Scientist: What surface does this 91-residue minibinder cover on its target, a bacterial HicB-like antitoxin domain protein?

The target sequence: MTKPKGKRKQRVRKIVTKYTVLIERDEETGQYCVSVPALPGCFTYGDTLEEAITNAEECIRGFLEASQKVGLPIPIEIELPVEALVIDE

The starting binder: QSLAELIKENIQNNPKYVIIGLVVQINELQLKEKKKALKKRIKKFLEENKDLLKENFDSEDAEELIKHAYKAIDKGDAKKFEKIYKKLLKQ

Structure prediction before any mutation:
């Protein structure tokens, strides 16, 4: 029977994941809004695209860390590779 | 809209993730200046999810959460929002 030893000190782990982002530009104000569909409430604004994306990265990080702190799993995205048969002439 | 997107939307309807989103955004508001567009978007997000919150938590607790989220967004005082969201996240 294999079994972990006694209690060990708490460790910090780095999480690396990827999320799809949606980027919209408000043409009236020129602001960029970046949202993250997999993470409810994760959206940011910036006057430049780079600023909005940087803010989105911070928002994603905060969401993941807050989720882990309260014991919620991190939402995941998957890509489904799909092949289709097409008829050639 | 693809089938994968529909499945993802259903996974994302967990009301605790809505609360996490509110927490993240309200904390960001506390740290930034001049965020009128962000405040408006957070309020829209809250409005879109009110029913989900009320249907999945005690309705009085959900109403208190919503009330104090608006107060934290508009006035910056998040103390009561913090108390209620911590209660709801432990359920």
């Amino acid at each position: 029977m294999t079994k972990p030893k006694g209690k060990r000190k708490q460790r910090v782990r780095k999480i690396v994941t990827k999320y799809t982002v949606l980027i919209e530009r408000d043409e009236e104000t020129g602001q960029y809004c970046v949202s993250v569909p997999a993470l409810p409430g994760c959206f940011t604004y910036g006057d430049t695209l780079e600023e909005a994306i940087t803010n989105a990265e911070e928002c994603i990080r905060g969401f993941l860390e807050a989720s882990q702190k309260v014991g919620l799993p991190i939402p995941i995205e998957i890509e489904l590779p799909v092949e289709a048969l097409v008829i050639d002439e | 809209q693809s089938l994968a997107e529909l499945i993802k939307e259903n996974i994302q309807n967990n009301p605790k993730y809505v609360i996490i989103g509110l927490v993240v955004q309200i904390n960001e508001l506390q740290l930034k200046e001049k965020k009128k567009a962000l405040k408006k978007r957070i309020k829209k997000f809250l409005e879109e999810n009110k029913d989900l919150l009320k249907e999945n938590f005690d309705s009085e607790d959900a109403e208190e959460l919503i009330k104090h989220a608006y107060k934290a967004i508009d006035k910056g005082d998040a103390k009561k929002f913090e108390k209620i969201y911590k209660k709801l996240l432990k359920q």

Colleague: A largely hydrophobic patch: Phe43 and Tyr45 on a target strand, Phe63, Ala66 and Val70 on a helix, and Pro40, Leu72 and Pro75 in loops. Every structure and outcome here is a computed prediction, unverified by experiment. Each mutant is compared with the reference, the best design so far.

Scientist: Binder Ile20 rests against target Phe63, Ala66 and Leu72. Could I20Y cost the binder some of its grip?

Colleague: Yes, the predicted grip loosens sharply. The model finds no convincing placement, perhaps because tyrosine is too bulky for that hydrophobic spot.

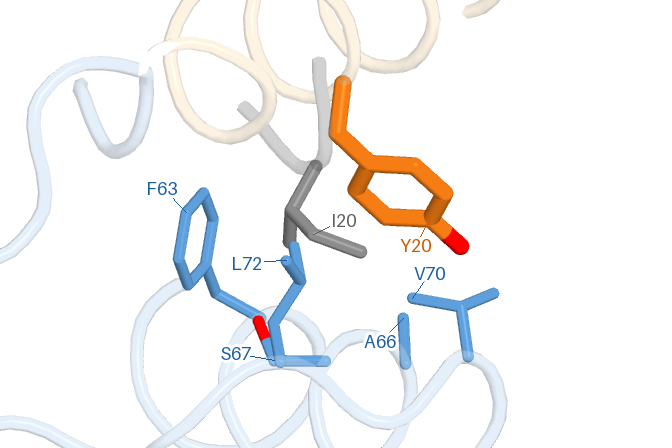
I20Y near target Phe63, Ala66 and Leu72, with the old side chain gray, the new one orange and target residues blue. These views use one predicted model apiece and draw its polar contacts as dashes; the text follows the consensus of the predictions, so the two can differ.

Scientist: Binder Lys8 has no steady contact, while Val24 lies against target Phe63. Rate K8S/V24K as positive, negative or null for affinity.

Colleague: Negative, the model predicts, and the pose becomes uncertain. Putting a charge against an aromatic patch is the likelier cause, though the swaps aren't separated.

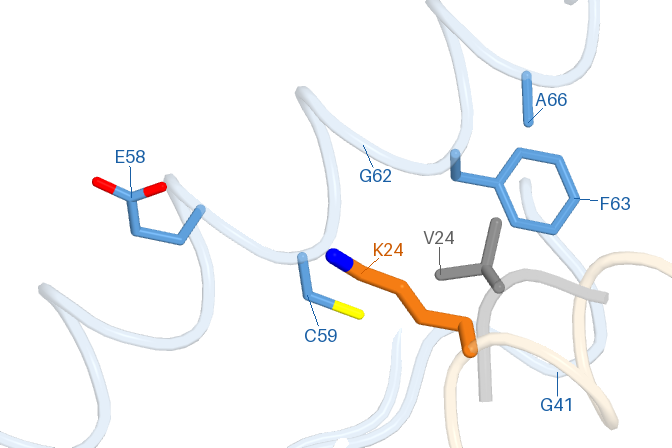
V24K near target Glu58, Cys59 and Phe63.

Scientist: Back to binder Ile20, beside target Phe63, Ala66 and Leu72. Tell me whether I20F binds better or worse than the reference.

Colleague: Far worse in the prediction, with no reliable pose. Phenylalanine lacks tyrosine's hydroxyl, so the shared problem is probably the ring's size or shape.

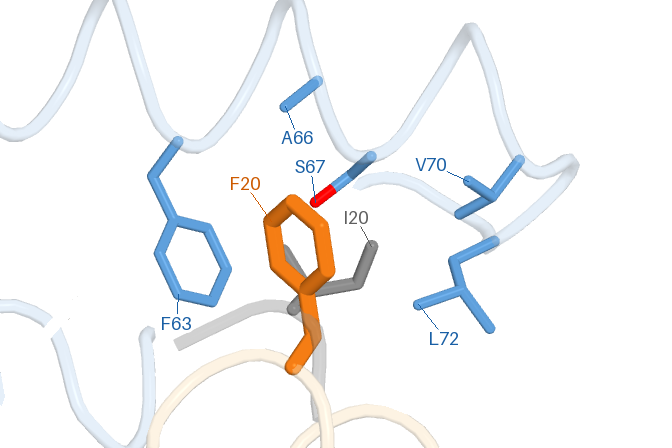
I20F near target Phe63, Ala66 and Leu72.

Scientist: Binder Tyr17 touches target Pro40, Phe63, Leu72 and Pro75 and hydrogen-bonds to the Pro73 backbone. Binder Arg41 lies on target Phe43 and Tyr45. What's the effect of Y17D/R41Q?

Colleague: Negative, and strongly so in the model, which cannot place the binder confidently. Aspartate would trade a well-packed ring for a charge in hydrophobic surroundings, but either swap could contribute.

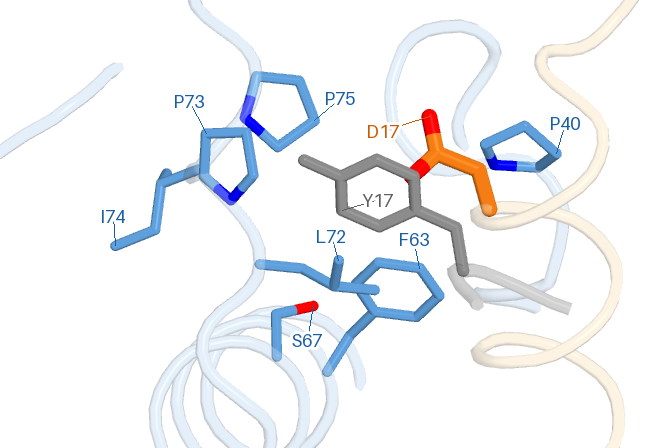
Y17D near target Pro40, Phe63, Leu72 and Pro75.

Scientist: Binder Ile42 sits against target Phe43. In the model, does I42T tighten or loosen the complex?

Colleague: It tightens the modelled complex, and this mutant becomes the reference. Thr42 only grazes Phe43, but binder Gln25 gains packing on target Gly41, and binder Leu38 on target Tyr45. The smaller side chain may let its neighbours settle closer.

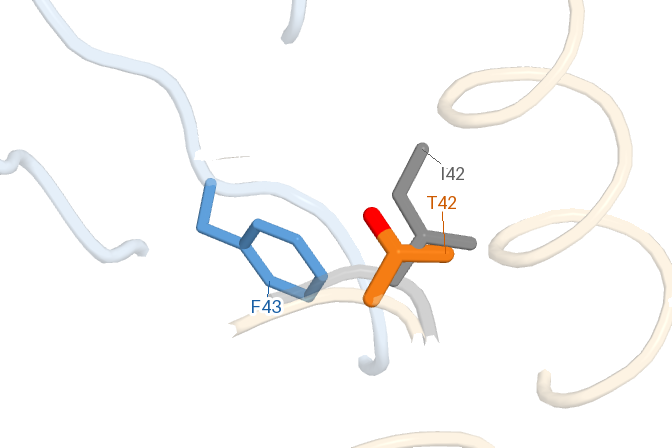
I42T beside target Phe43.

Scientist: Binder Asn10 brushes the target loop from Pro73 to Ile76, and binder Phe45 covers target Pro40, Gly41 and Phe43. Could N10K/F45Y cost some grip?

Colleague: Yes, a great deal is predicted to go, along with any dependable pose. The added hydroxyl may lack room or a partner, though the lysine could equally be responsible.

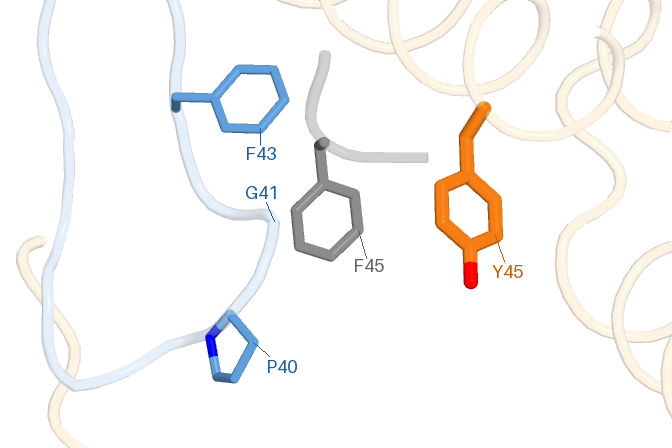
F45Y, overlaid on the reference pose, near target Pro40, Gly41 and Phe43.

Scientist: Binder Asn10 skims that same loop, and Lys34, in a binder loop, now forms a salt bridge with target Asp47. How would you rate N10I/K34H?

Colleague: Very negative for predicted affinity, with the binder's position left unresolved. Mostly neutral histidine would probably weaken the salt bridge, and isoleucine removes a polar amide. I can't apportion the loss.

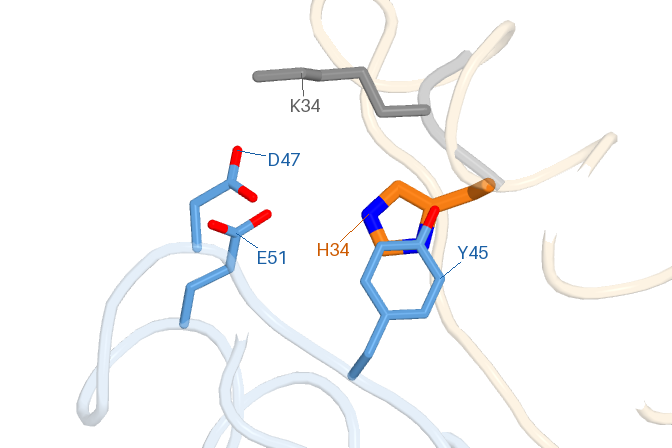
K34H, overlaid on the reference pose, near target Tyr45, Asp47 and Glu51.

Scientist: Binder Asn14 just reaches target Leu72, and binder Lys16 leans on it. Does N14W/K16E leave binding better or worse?

Colleague: Much worse, as computed, and no clear docking emerges. Tryptophan might crowd Leu72, while glutamate offers less hydrocarbon to pack there than lysine does.

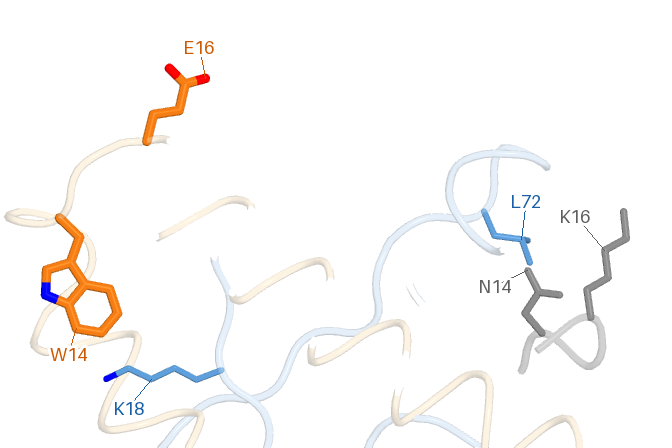
N14W/K16E, overlaid on the reference pose, near target Lys18 and Leu72.

Scientist: Take binder Lys34 alone, paired with target Asp47. What does K34R do to binding?

Colleague: Negative, by a wide predicted margin. The pose is no longer trustworthy. Arginine keeps the positive charge, so the contacts don't explain this.

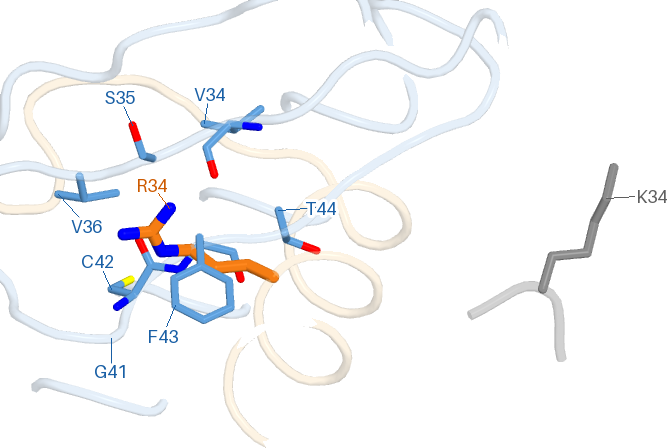
K34R, overlaid on the reference pose, with target Ser35, Phe43 and Thr44.

Scientist: Lys44, on the binder's second helix, makes no lasting target contact. Does K44R tighten or loosen the modelled complex?

Colleague: Neither; predicted binding is about unchanged, so the reference stays. Arginine finds no steady partner either, as suits a conservative swap away from the interface.

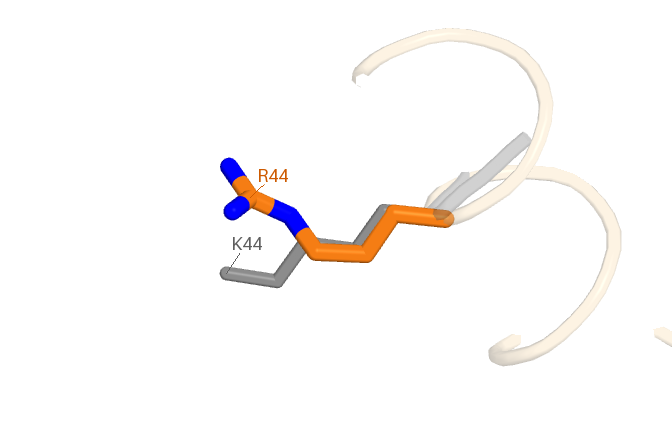
K44R, with no target residue close enough to draw.

Scientist: Could K34E, at the binder lysine that pairs with target Asp47, weaken the grip?

Colleague: Yes, the expected grip loosens greatly, and the model settles on no arrangement. Glutamate could repel Asp47, but arginine also loses here, so charge can't be the whole story.

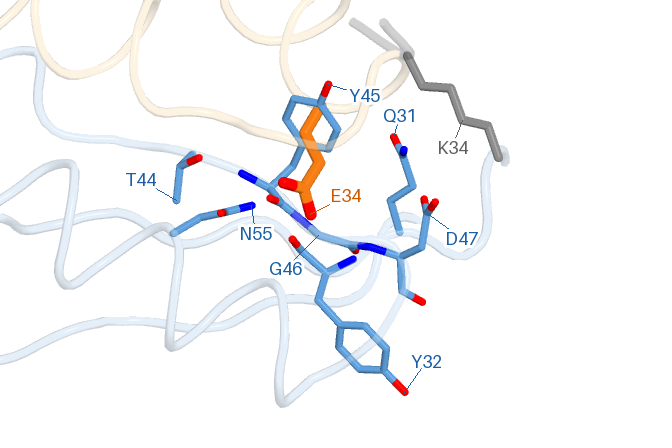
K34E, overlaid on the reference pose, near target Tyr45, Asp47 and Asn55.

Scientist: Lys32, in the binder's loop, hydrogen-bonds to target Asn55. Is K32M positive, negative or null?

Colleague: Null, most likely, going by the prediction, and it isn't kept. Methionine gives up that bond and lies against target Tyr45, plausibly an even trade.

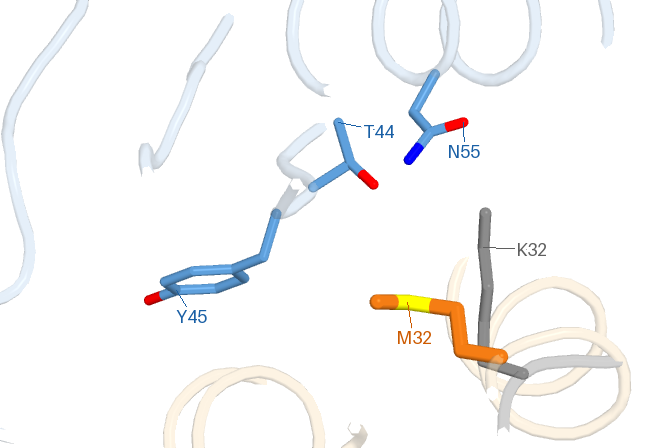
K32M near target Thr44, Tyr45 and Asn55.

Scientist: Binder Glu28 hydrogen-bonds to target Thr44, and Ala37, on the second helix, barely reaches target Gln31. Tell me whether E28R/A37P binds better or worse.

Colleague: Better, the model says, making this the new reference. Arg28 keeps the Thr44 bond and adds packing on target Cys59, while Pro37 meets target Tyr45. Binder Gln25 loses its packing on target Gly41. A positive charge may suit nearby target Glu58, and proline offers a nonpolar ring, but neither swap earns the credit alone.

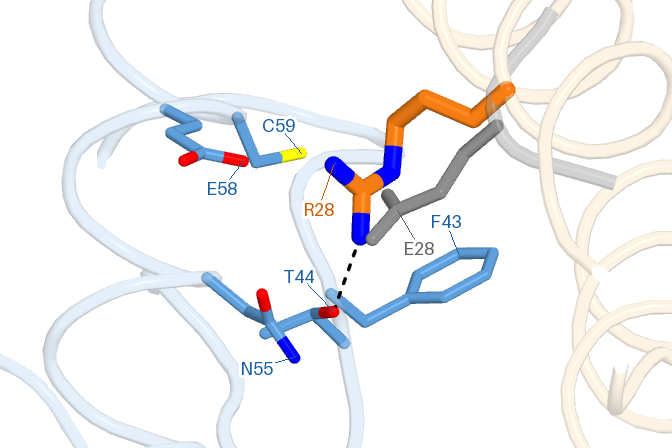
E28R near target Thr44, Glu58 and Cys59.

Scientist: In this reference, binder Lys34 has no steady target contact. What's the effect of K34R now?

Colleague: Positive for predicted binding, and it joins the reference. Arg34 has no steady contact either. Elsewhere, binder Ile7 gains target Ile76 and binder Asn13 gains target Leu72, while binder Thr42 leaves target Phe43. The effect seems indirect, and the earlier loss with this same swap shows that it depends on the surrounding design.

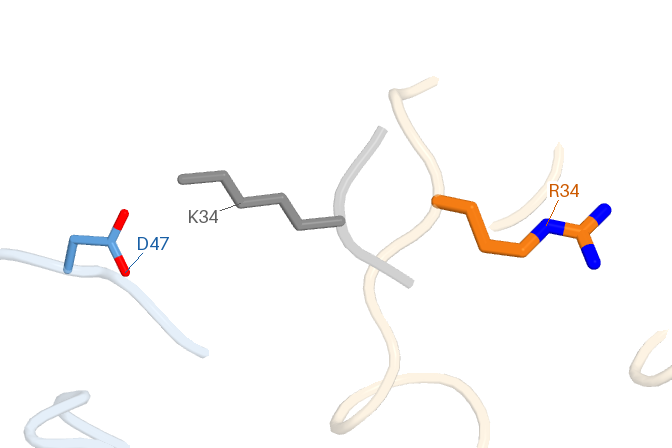
K34R near target Asp47.

Scientist: Leu89, on the binder's fourth helix, touches target Val70. Does L89F tighten or loosen things in the model?

Colleague: It loosens the modelled complex. Phenylalanine reaches both Val70 and Leu72 of the target, but binder Ile7 loses target Ile76. The larger ring may nudge the binder out of its best fit.

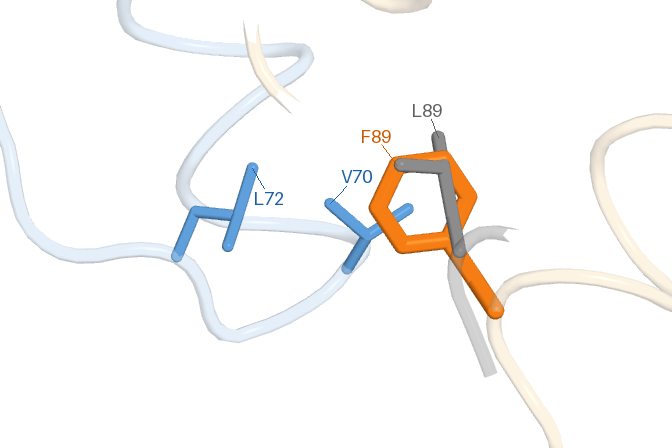
L89F beside target Val70 and Leu72.

Scientist: Binder Val24 rests on target Phe63, and binder Arg41 on target Phe43 and Tyr45. Could V24T/R41Q cost some grip?

Colleague: No, the predicted grip stays about as before, and the reference stands. Thr24 lightly touches target Cys59, Gly62 and Phe63, and Gln41 holds Phe43 but not Tyr45. Threonine probably passes because it is uncharged and valine-shaped. Tolerance of R41Q also points toward Y17D as the earlier culprit, though the background differs.

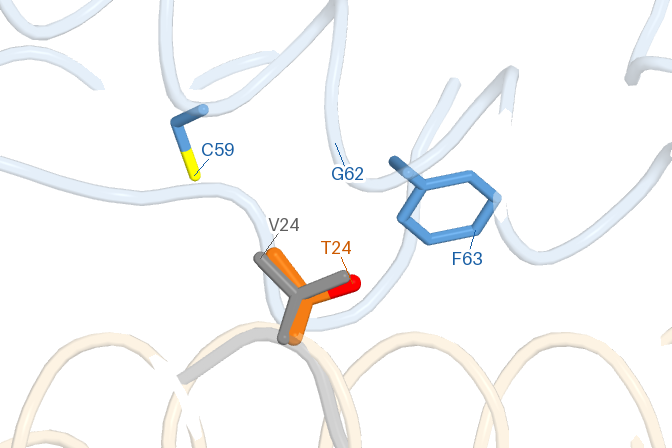
V24T near target Cys59, Gly62 and Phe63.

Scientist: Which design comes out best overall?

Colleague: The one carrying E28R/K34R/A37P/I42T. It is predicted to bind far better than the start, with a confidently modelled interface.

Its sequence: QSLAELIKENIQNNPKYVIIGLVVQINRLQLKERKKPLKKRTKKFLEENKDLLKENFDSEDAEELIKHAYKAIDKGDAKKFEKIYKKLLKQ

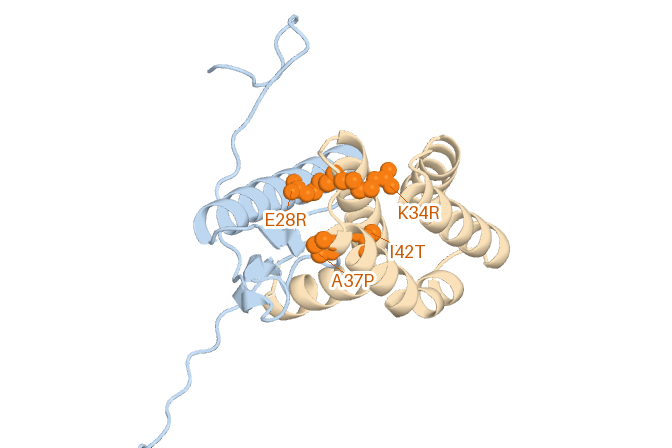
The final complex, with the target pale blue, the binder pale orange and side chains that differ from the start as orange spheres.

Scientist: So what does this target want from a binder?

Colleague: The predictions favor a closely fitted hydrophobic core. On the binder's first helix, that means Tyr17 for packing and its bond to the target Pro73 backbone, aliphatic Ile20, and a small, uncharged residue at 24, all around target Phe63. Binder Gln25 hydrogen-bonds to the backbone of target Gly41 and Phe43. On the second helix, Pro37, Leu38, Arg41 and Phe45 cover target Phe43 and Tyr45 between them, with the smaller threonine preferred to isoleucine at 42.

At the edges, the favored design has binder Arg28 and Lys32 forming salt bridges with target Glu58. Binder Ile7 and Asn10 meet target Ile76, with Asn10 bonding to its backbone, and binder Asn13 and Lys16 flank target Leu72.

The predictions argue against aromatic rings at binder positions 20 and 89, and less directly against charges at 17 and 24. Position 34 calls for caution: glutamate is disfavored where lysine pairs with target Asp47, and arginine is favored only in the design that already has Arg28 and Pro37.